Q: One phenylalanine, in a loop of the putative pterin-4-alpha-carbinolamine dehydratase from Ephemeroptericola cinctiostellae, meets both the framework and the CDRs of my nanobody.

The target is: MVDVSDELKNSVECLSGWDHDVLFSMIHKTFVFKNFNQAFGFMTRVALYAEQVNHHPDWRNAWNTVHVILTTVDVGGLTIKDVAMAEFMDGVHSQIQAF

My starting nanobody is: DVQLQASGGGSVQAGGSLRLSCVASQNIFDFLVMGWYRQVPGSQRERVALIMLASTYYAGSVEGRFTISRDNAKNSIYLQMNNLKPEDSAVYYCRALKGKGYWGQGTQVTVSS

The two are predicted to dock like this:
Amino acid sequence: MVDVSDELKNSVECLSGWDHDVLFSMIHKTFVFKNFNQAFGFMTRVALYAEQVNHHPDWRNAWNTVHVILTTVDVGGLTIKDVAMAEFMDGVHSQIQAF
Amino acid sequence: DVQLQASGGGSVQAGGSLRLSCVASQNIFDFLVMGWYRQVPGSQRERVALIMLASTYYAGSVEGRFTISRDNAKNSIYLQMNNLKPEDSAVYYCRALKGKGYWGQGTQVTVSS
Repeated sequence: MVDVSDELKNSVECLSGWDHDVLFSMIHKTFVFKNFNQAFGFMTRVALYAEQVNHHPDWRNAWNTVHVILTTVDVGGLTIKDVAMAEFMDGVHSQIQAF
Repeated sequence: DVQLQASGGGSVQAGGSLRLSCVASQNIFDFLVMGWYRQVPGSQRERVALIMLASTYYAGSVEGRFTISRDNAKNSIYLQMNNLKPEDSAVYYCRALKGKGYWGQGTQVTVSS
């Protein structure tokens, strides 16, 4: 049986474009869009998912840019929910960029 | 490069209070995370409190007693430490994330029973 800690580490390493800060126990990424409409649309789609899974990013938007931090506060570190959220965000970002 | 200067340590009796300050050499509005760690000799640094873009985190051992805050105008974060206990004695370090992580120098907190 694979250790949950090792499985989590592998999942984090497979994320593209996310930076992992081990000491703060979080991952982070900055998303840049063509305009505010795309950035806000990204955040709106992510927000619906976040409510569905009861897991929310720590993030900030200014104009066409969204800064994201993912961590699980009640655990004090990363969990599979953070990885799932990162994958969802990457998927939404990719869909918006395709149009 | 970012330079961080921590201060405000000292000696107090159990039950007392101290306020630590950490001043950055750059505008902290753009920092993703800042926080406080502490270290007892012979141990690794442990995370005490973080202030993120929209939220904060506290270690269970300090929750309810310590409060982290930031003042962007002074490029500073603070750690208000109330109801101090001897086990809070340590060297306290601030850390910030802007692209990469930066450490400040430590400030000694000593709590006597």

How do they fit together?

A: That is target Phe24, which lies with Leu23 against the nanobody, while CDR2 hydrogen-bonds to Asp58 on a target strand. The structures and binding outcomes here are all computed guesses, not measurements. Numbering is sequential along each chain, not by an antibody scheme.

Q: Which way does binding move with proline in place of Leu32, in CDR1?

A: Downward, by prediction. Leucine rests against target His28 and His67, whereas proline meets Ile69 instead. Nanobody Tyr37 and Tyr57 also lose their packing against target Leu23 and Gly76, so the rigid proline may shift the whole fit.

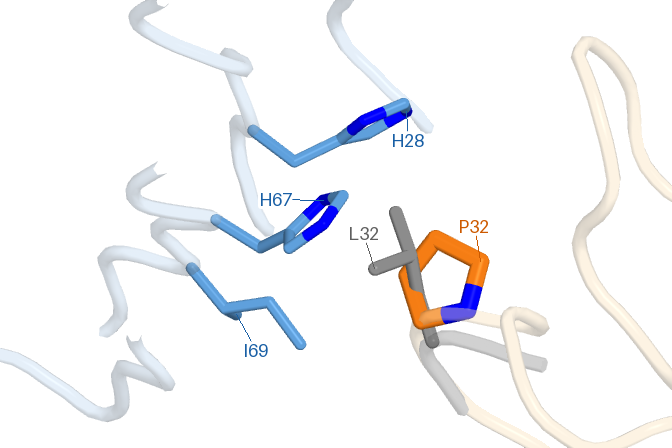
Proline in place of Leu32 near target His28, His67 and Ile69, with the old side chain gray, the new one orange and the target blue. These views use one predicted model apiece and draw its polar contacts as dashes; the description keeps to bonds found in a majority of the models.

Q: With valine in place of Ala54 and methionine in place of Tyr57, both in CDR2, do we lose affinity?

A: No, we gain predicted affinity, and this variant becomes the parent. Val54 keeps the backbone hydrogen bond to target Asp58 and adds packing there. Met57 retains tyrosine's contact with target Gly76 and also reaches Thr71 and Val73, while nanobody Met52 picks up Thr71 too. Neither mutation can take the credit alone.

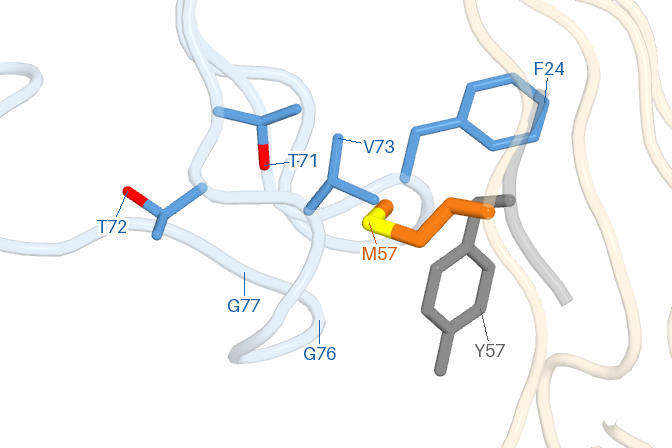
Methionine in place of Tyr57, near target Thr71, Val73 and Gly76.

Q: Would ordering lysine in place of Leu53, in CDR2, give me a better binder?

A: No, a far worse one is predicted. Leucine lies against target Trp59, Arg60, His67 and Ile69. The lysine variant cannot be placed reliably, so its contacts are unknown, but a partly buried positive charge beside Arg60 is plausibly costly.

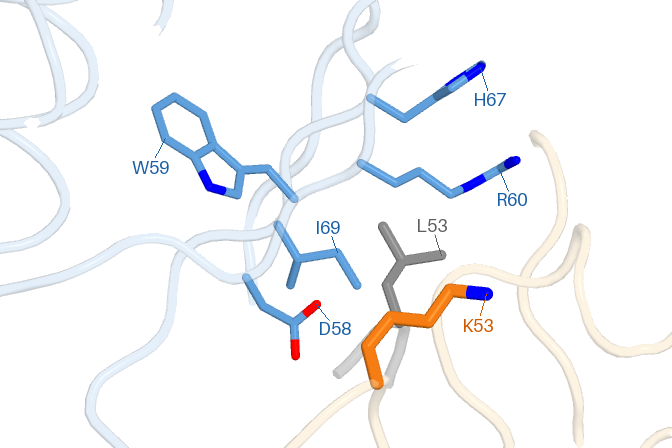
Lysine in place of Leu53, with target Asp58, Trp59, Arg60, His67 and Ile69.

Q: I'm tempted to drop phenylalanine in place of Leu53. Would I miss a better binder?

A: Yes, it is predicted to bind better and becomes the parent. The ring keeps leucine's partners and adds packing against target Asp58, which nanobody Val54 gives up. A broad, uncharged side chain seems to suit this strand surface.

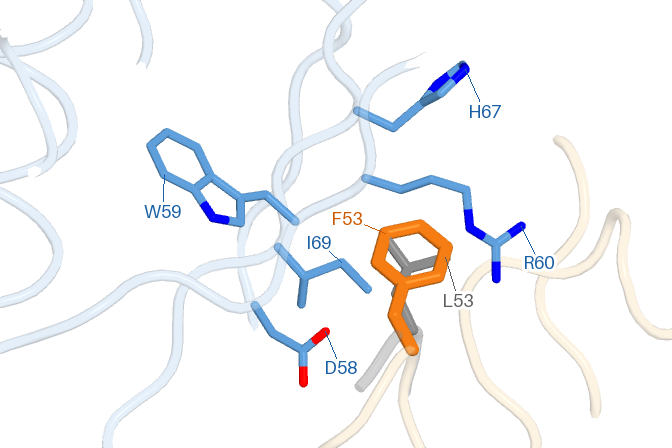
Phenylalanine in place of Leu53, with target Asp58, Trp59, Arg60, His67 and Ile69.

Q: What is the direction for phenylalanine in place of Arg95, in CDR3?

A: Downward: modelled binding deteriorates. Arginine forms a salt bridge with target Asp21 and touches Leu23 and Phe24, but phenylalanine keeps only Phe24. Nanobody Phe53 also loses its backbone hydrogen bond to target Asp58. The missing charge pair probably matters.

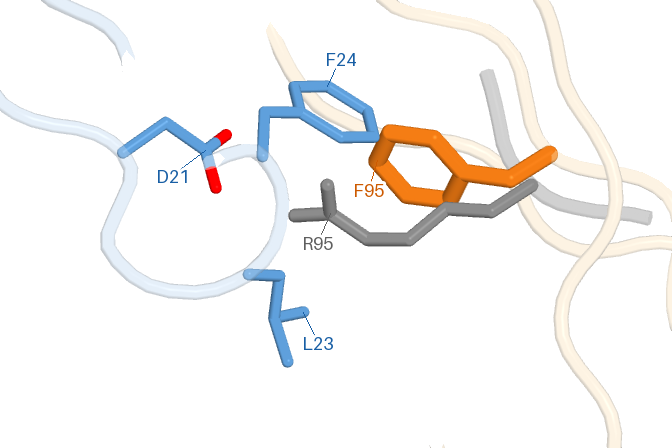
Phenylalanine in place of Arg95, near target Asp21, Leu23 and Phe24.

Q: Does valine in place of Met34, in CDR1, cost affinity?

A: No, predicted affinity is about the same. Either residue only grazes target Phe24, and the parent keeps methionine.

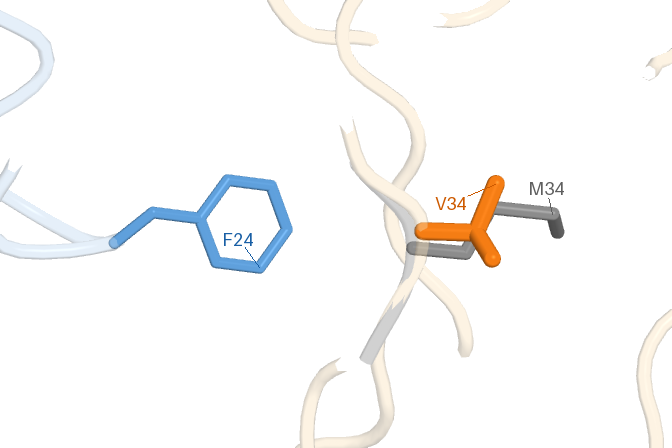
Valine in place of Met34, near target Phe24.

Q: Would isoleucine in place of Ala96, in CDR3, be a better order?

A: No, expect an equivalent binder. The larger side chain, like alanine, hardly reaches target Phe24, and the parent stands.

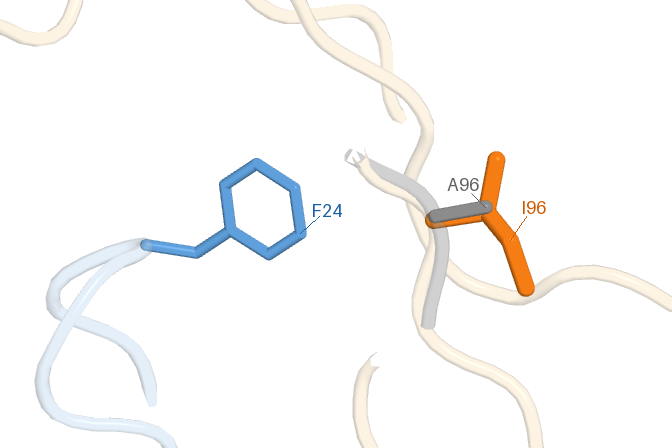
Isoleucine in place of Ala96, near target Phe24.

Q: If I skip histidine in place of Met52, in CDR2, am I missing an improvement?

A: No, drop it; predicted binding declines sharply. Methionine nestles among target Met26, Asp58, Ile69 and Thr71. No trustworthy arrangement emerges with histidine, perhaps because a stiff, polar ring fits poorly where a flexible, greasy chain sits.

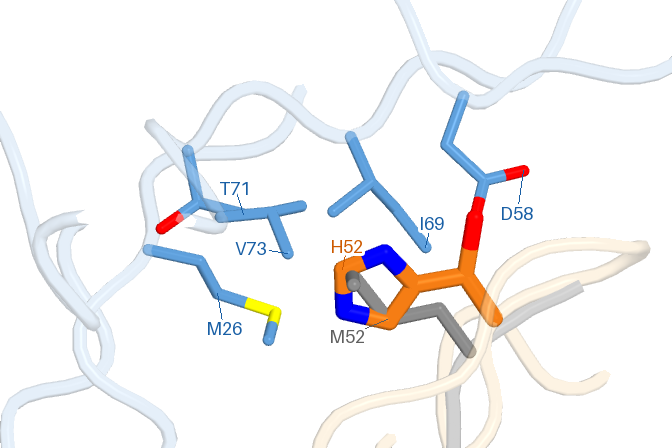
Histidine in place of Met52, with target Met26, Asp58, Ile69 and Thr71.

Q: Up or down for valine in place of Gly35, in CDR1?

A: Steeply down, in the prediction. Glycine scarcely meets target Phe24, and valine presses against it. However, nanobody Tyr37 loses its packing with target Leu23 and Phe24, and Arg95 loses its salt bridge to the target. The added bulk seems to push this loop away.

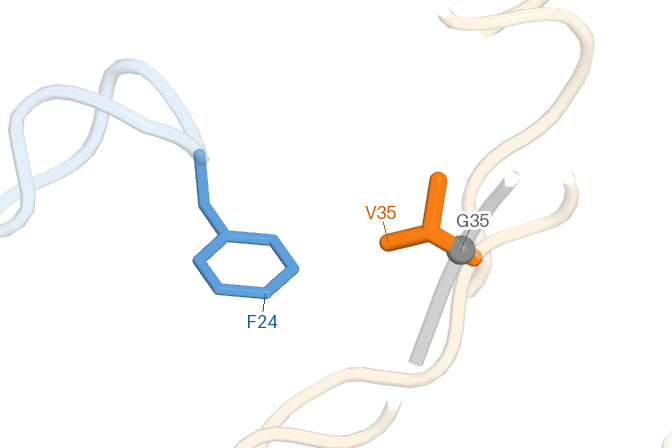
Valine in place of Gly35, near target Phe24.

Q: If we put alanine in place of Val33, in CDR1, does affinity fall?

A: No, computed affinity rises, making this the parent. Alanine still touches target Phe24 and Met26. Framework Arg47 gains a hydrogen bond to target Ser25, while nanobody Met52 leaves target Asp58. A smaller side chain may let the surfaces settle together, though the contacts do not establish that.

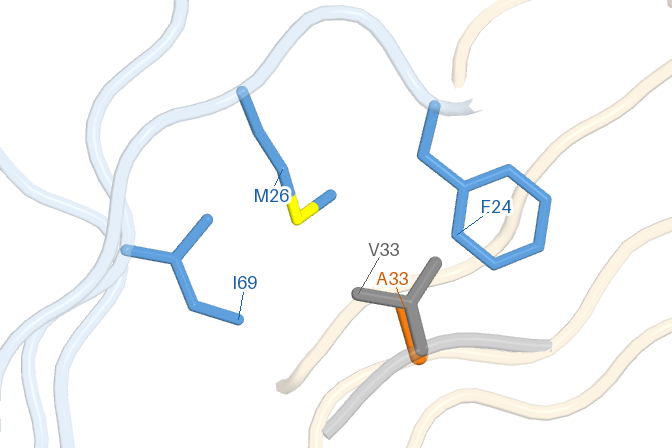
Alanine in place of Val33, near target Phe24, Met26 and Ile69.

Q: Would tryptophan in place of Phe29, in CDR1, improve on what I have?

A: No, the two are predicted to bind about equally. Both rings lie against target Arg60, and the backbone hydrogen bond to it persists. The bigger ring finds no new partner, and the parent is unchanged.

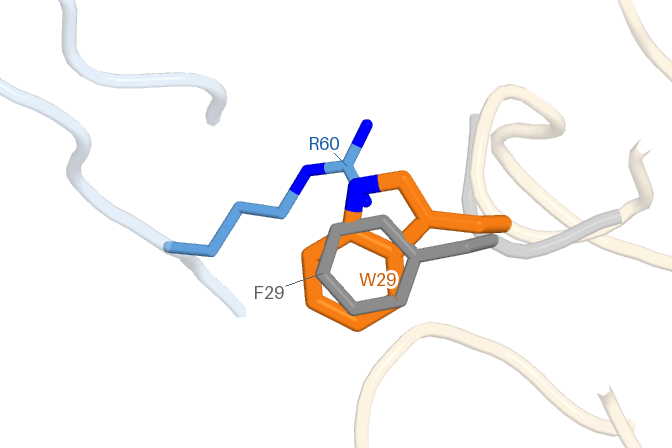
Tryptophan in place of Phe29, near target Arg60.

Q: Would leaving out arginine in place of Gly35 lose me a better nanobody?

A: No, its expected binding is far weaker. Unlike glycine, arginine leans on target Phe24 and hydrogen-bonds to the Leu23 backbone. But framework Tyr37 loses its packing with both, and framework Arg47 loses its bond to the Phe24 backbone. The new contacts apparently displace more useful ones.

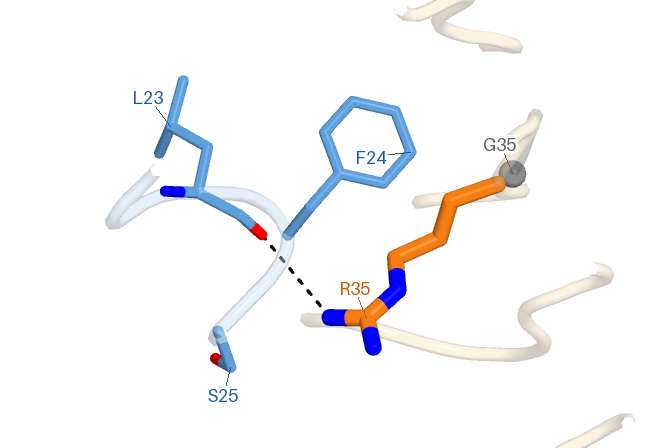
Arginine in place of Gly35, near target Leu23, Phe24 and Ser25.

Q: And which direction for lysine in place of Gly35?

A: Downward: predicted binding deteriorates greatly. Lysine makes the same new contacts as arginine, nanobody Tyr37 again loses its packing, and nanobody Leu32 parts from target Ile69. Since neutral valine also does badly, bulk is a likelier cause than charge.

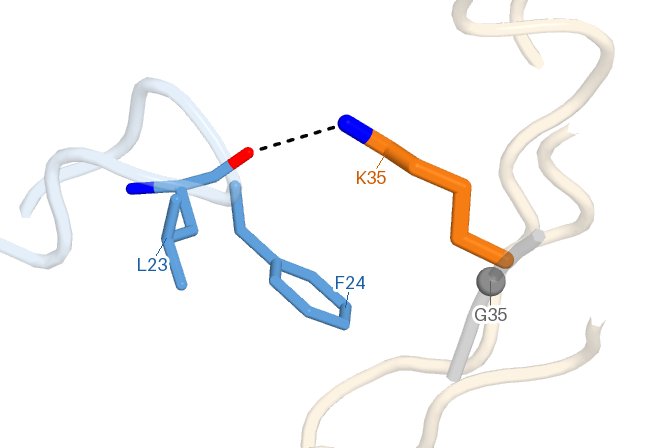
Lysine in place of Gly35, near target Leu23 and Phe24.

Q: Do we lose affinity with leucine in place of Phe29, in CDR1?

A: No, modelled affinity roughly holds, and the parent stays. Packing against target Arg60 disappears but the backbone hydrogen bond survives, suggesting that the ring contributes little.

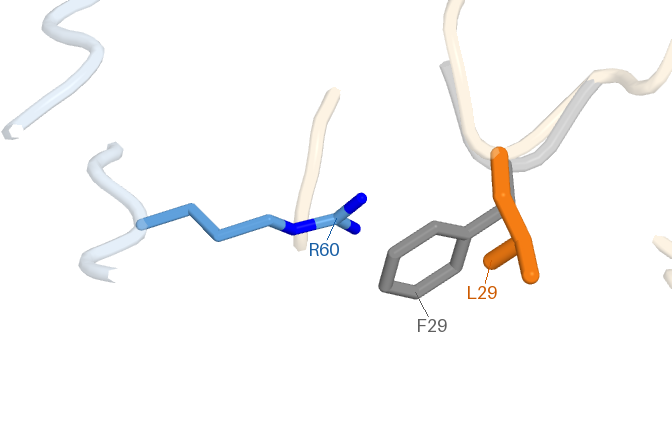
Leucine in place of Phe29, near target Arg60.

Q: Would ordering isoleucine in place of Leu50, in CDR2, get me tighter binding?

A: No, the prediction is comparable, so leucine stays. Isoleucine keeps target Phe24 but loses Met26, and framework Arg47 stops packing against Phe24. Those losses appear tolerable.

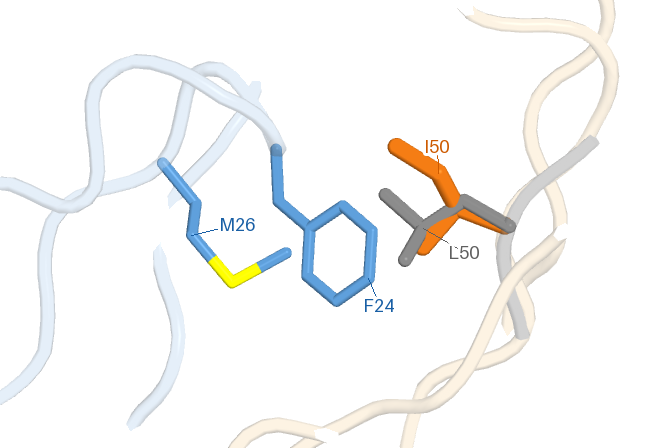
Isoleucine in place of Leu50, near target Phe24 and Met26.

Q: Suppose I drop isoleucine in place of Met52. Do I miss a better nanobody?

A: No, predicted binding declines. Isoleucine keeps target Met26 and Ile69 but trades Thr71 for Asp58, and framework Arg47 loses its bond to target Ser25. Taken with histidine, this suggests that methionine's reach and flexibility matter as well as its hydrophobicity.

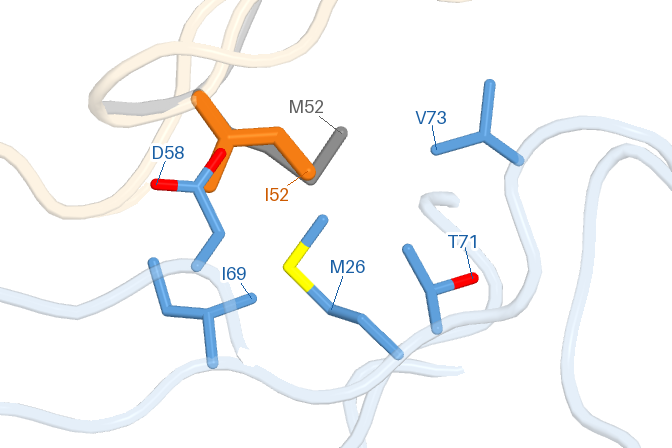
Isoleucine in place of Met52, near target Met26, Asp58, Ile69 and Thr71.

Q: Which design comes out best overall?

A: The one carrying Ala33, Phe53, Val54 and Met57, which is predicted to bind far better than the start, with a confidently modelled interface.

Its sequence is: DVQLQASGGGSVQAGGSLRLSCVASQNIFDFLAMGWYRQVPGSQRERVALIMFVSTMYAGSVEGRFTISRDNAKNSIYLQMNNLKPEDSAVYYCRALKGKGYWGQGTQVTVSS

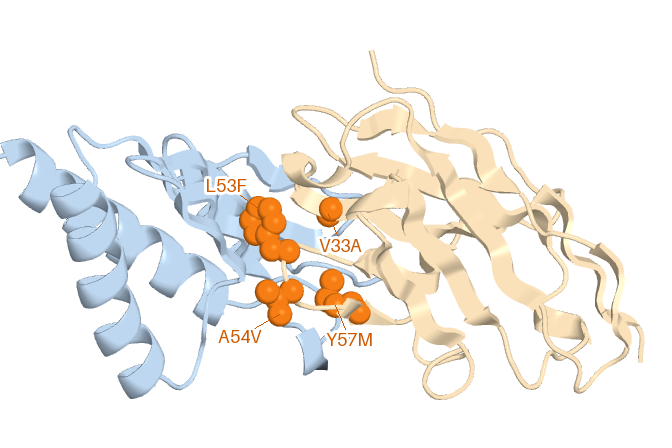
The final complex, with the target pale blue, the nanobody pale orange and the mutated side chains as orange spheres.

Q: So what does this target want from a binder?

A: The predictions favor a close but uncrowded fit around target Leu23 and Phe24. The nanobody supplies it with small Ala33 and Gly35, packing from Tyr37, Leu97 and Trp103, hydrogen bonds from Arg47, and a positive Arg95 paired with target Asp21.

Along the target's strands, they favor flexible Met52 and aromatic Phe53 in CDR2, with Val54 and Met57 supported only as a pair. The backbones of nanobody Val54 and Ser55 hydrogen-bond to target Asp58. Nanobody positions 29, 34, 50 and 96 tolerate the hydrophobic swaps tried, without predicted gain.

In the nanobody, the predictions argue against added bulk at 35, proline at 32, histidine or isoleucine at 52, lysine at 53, and trading the salt bridge at 95 for an aromatic ring.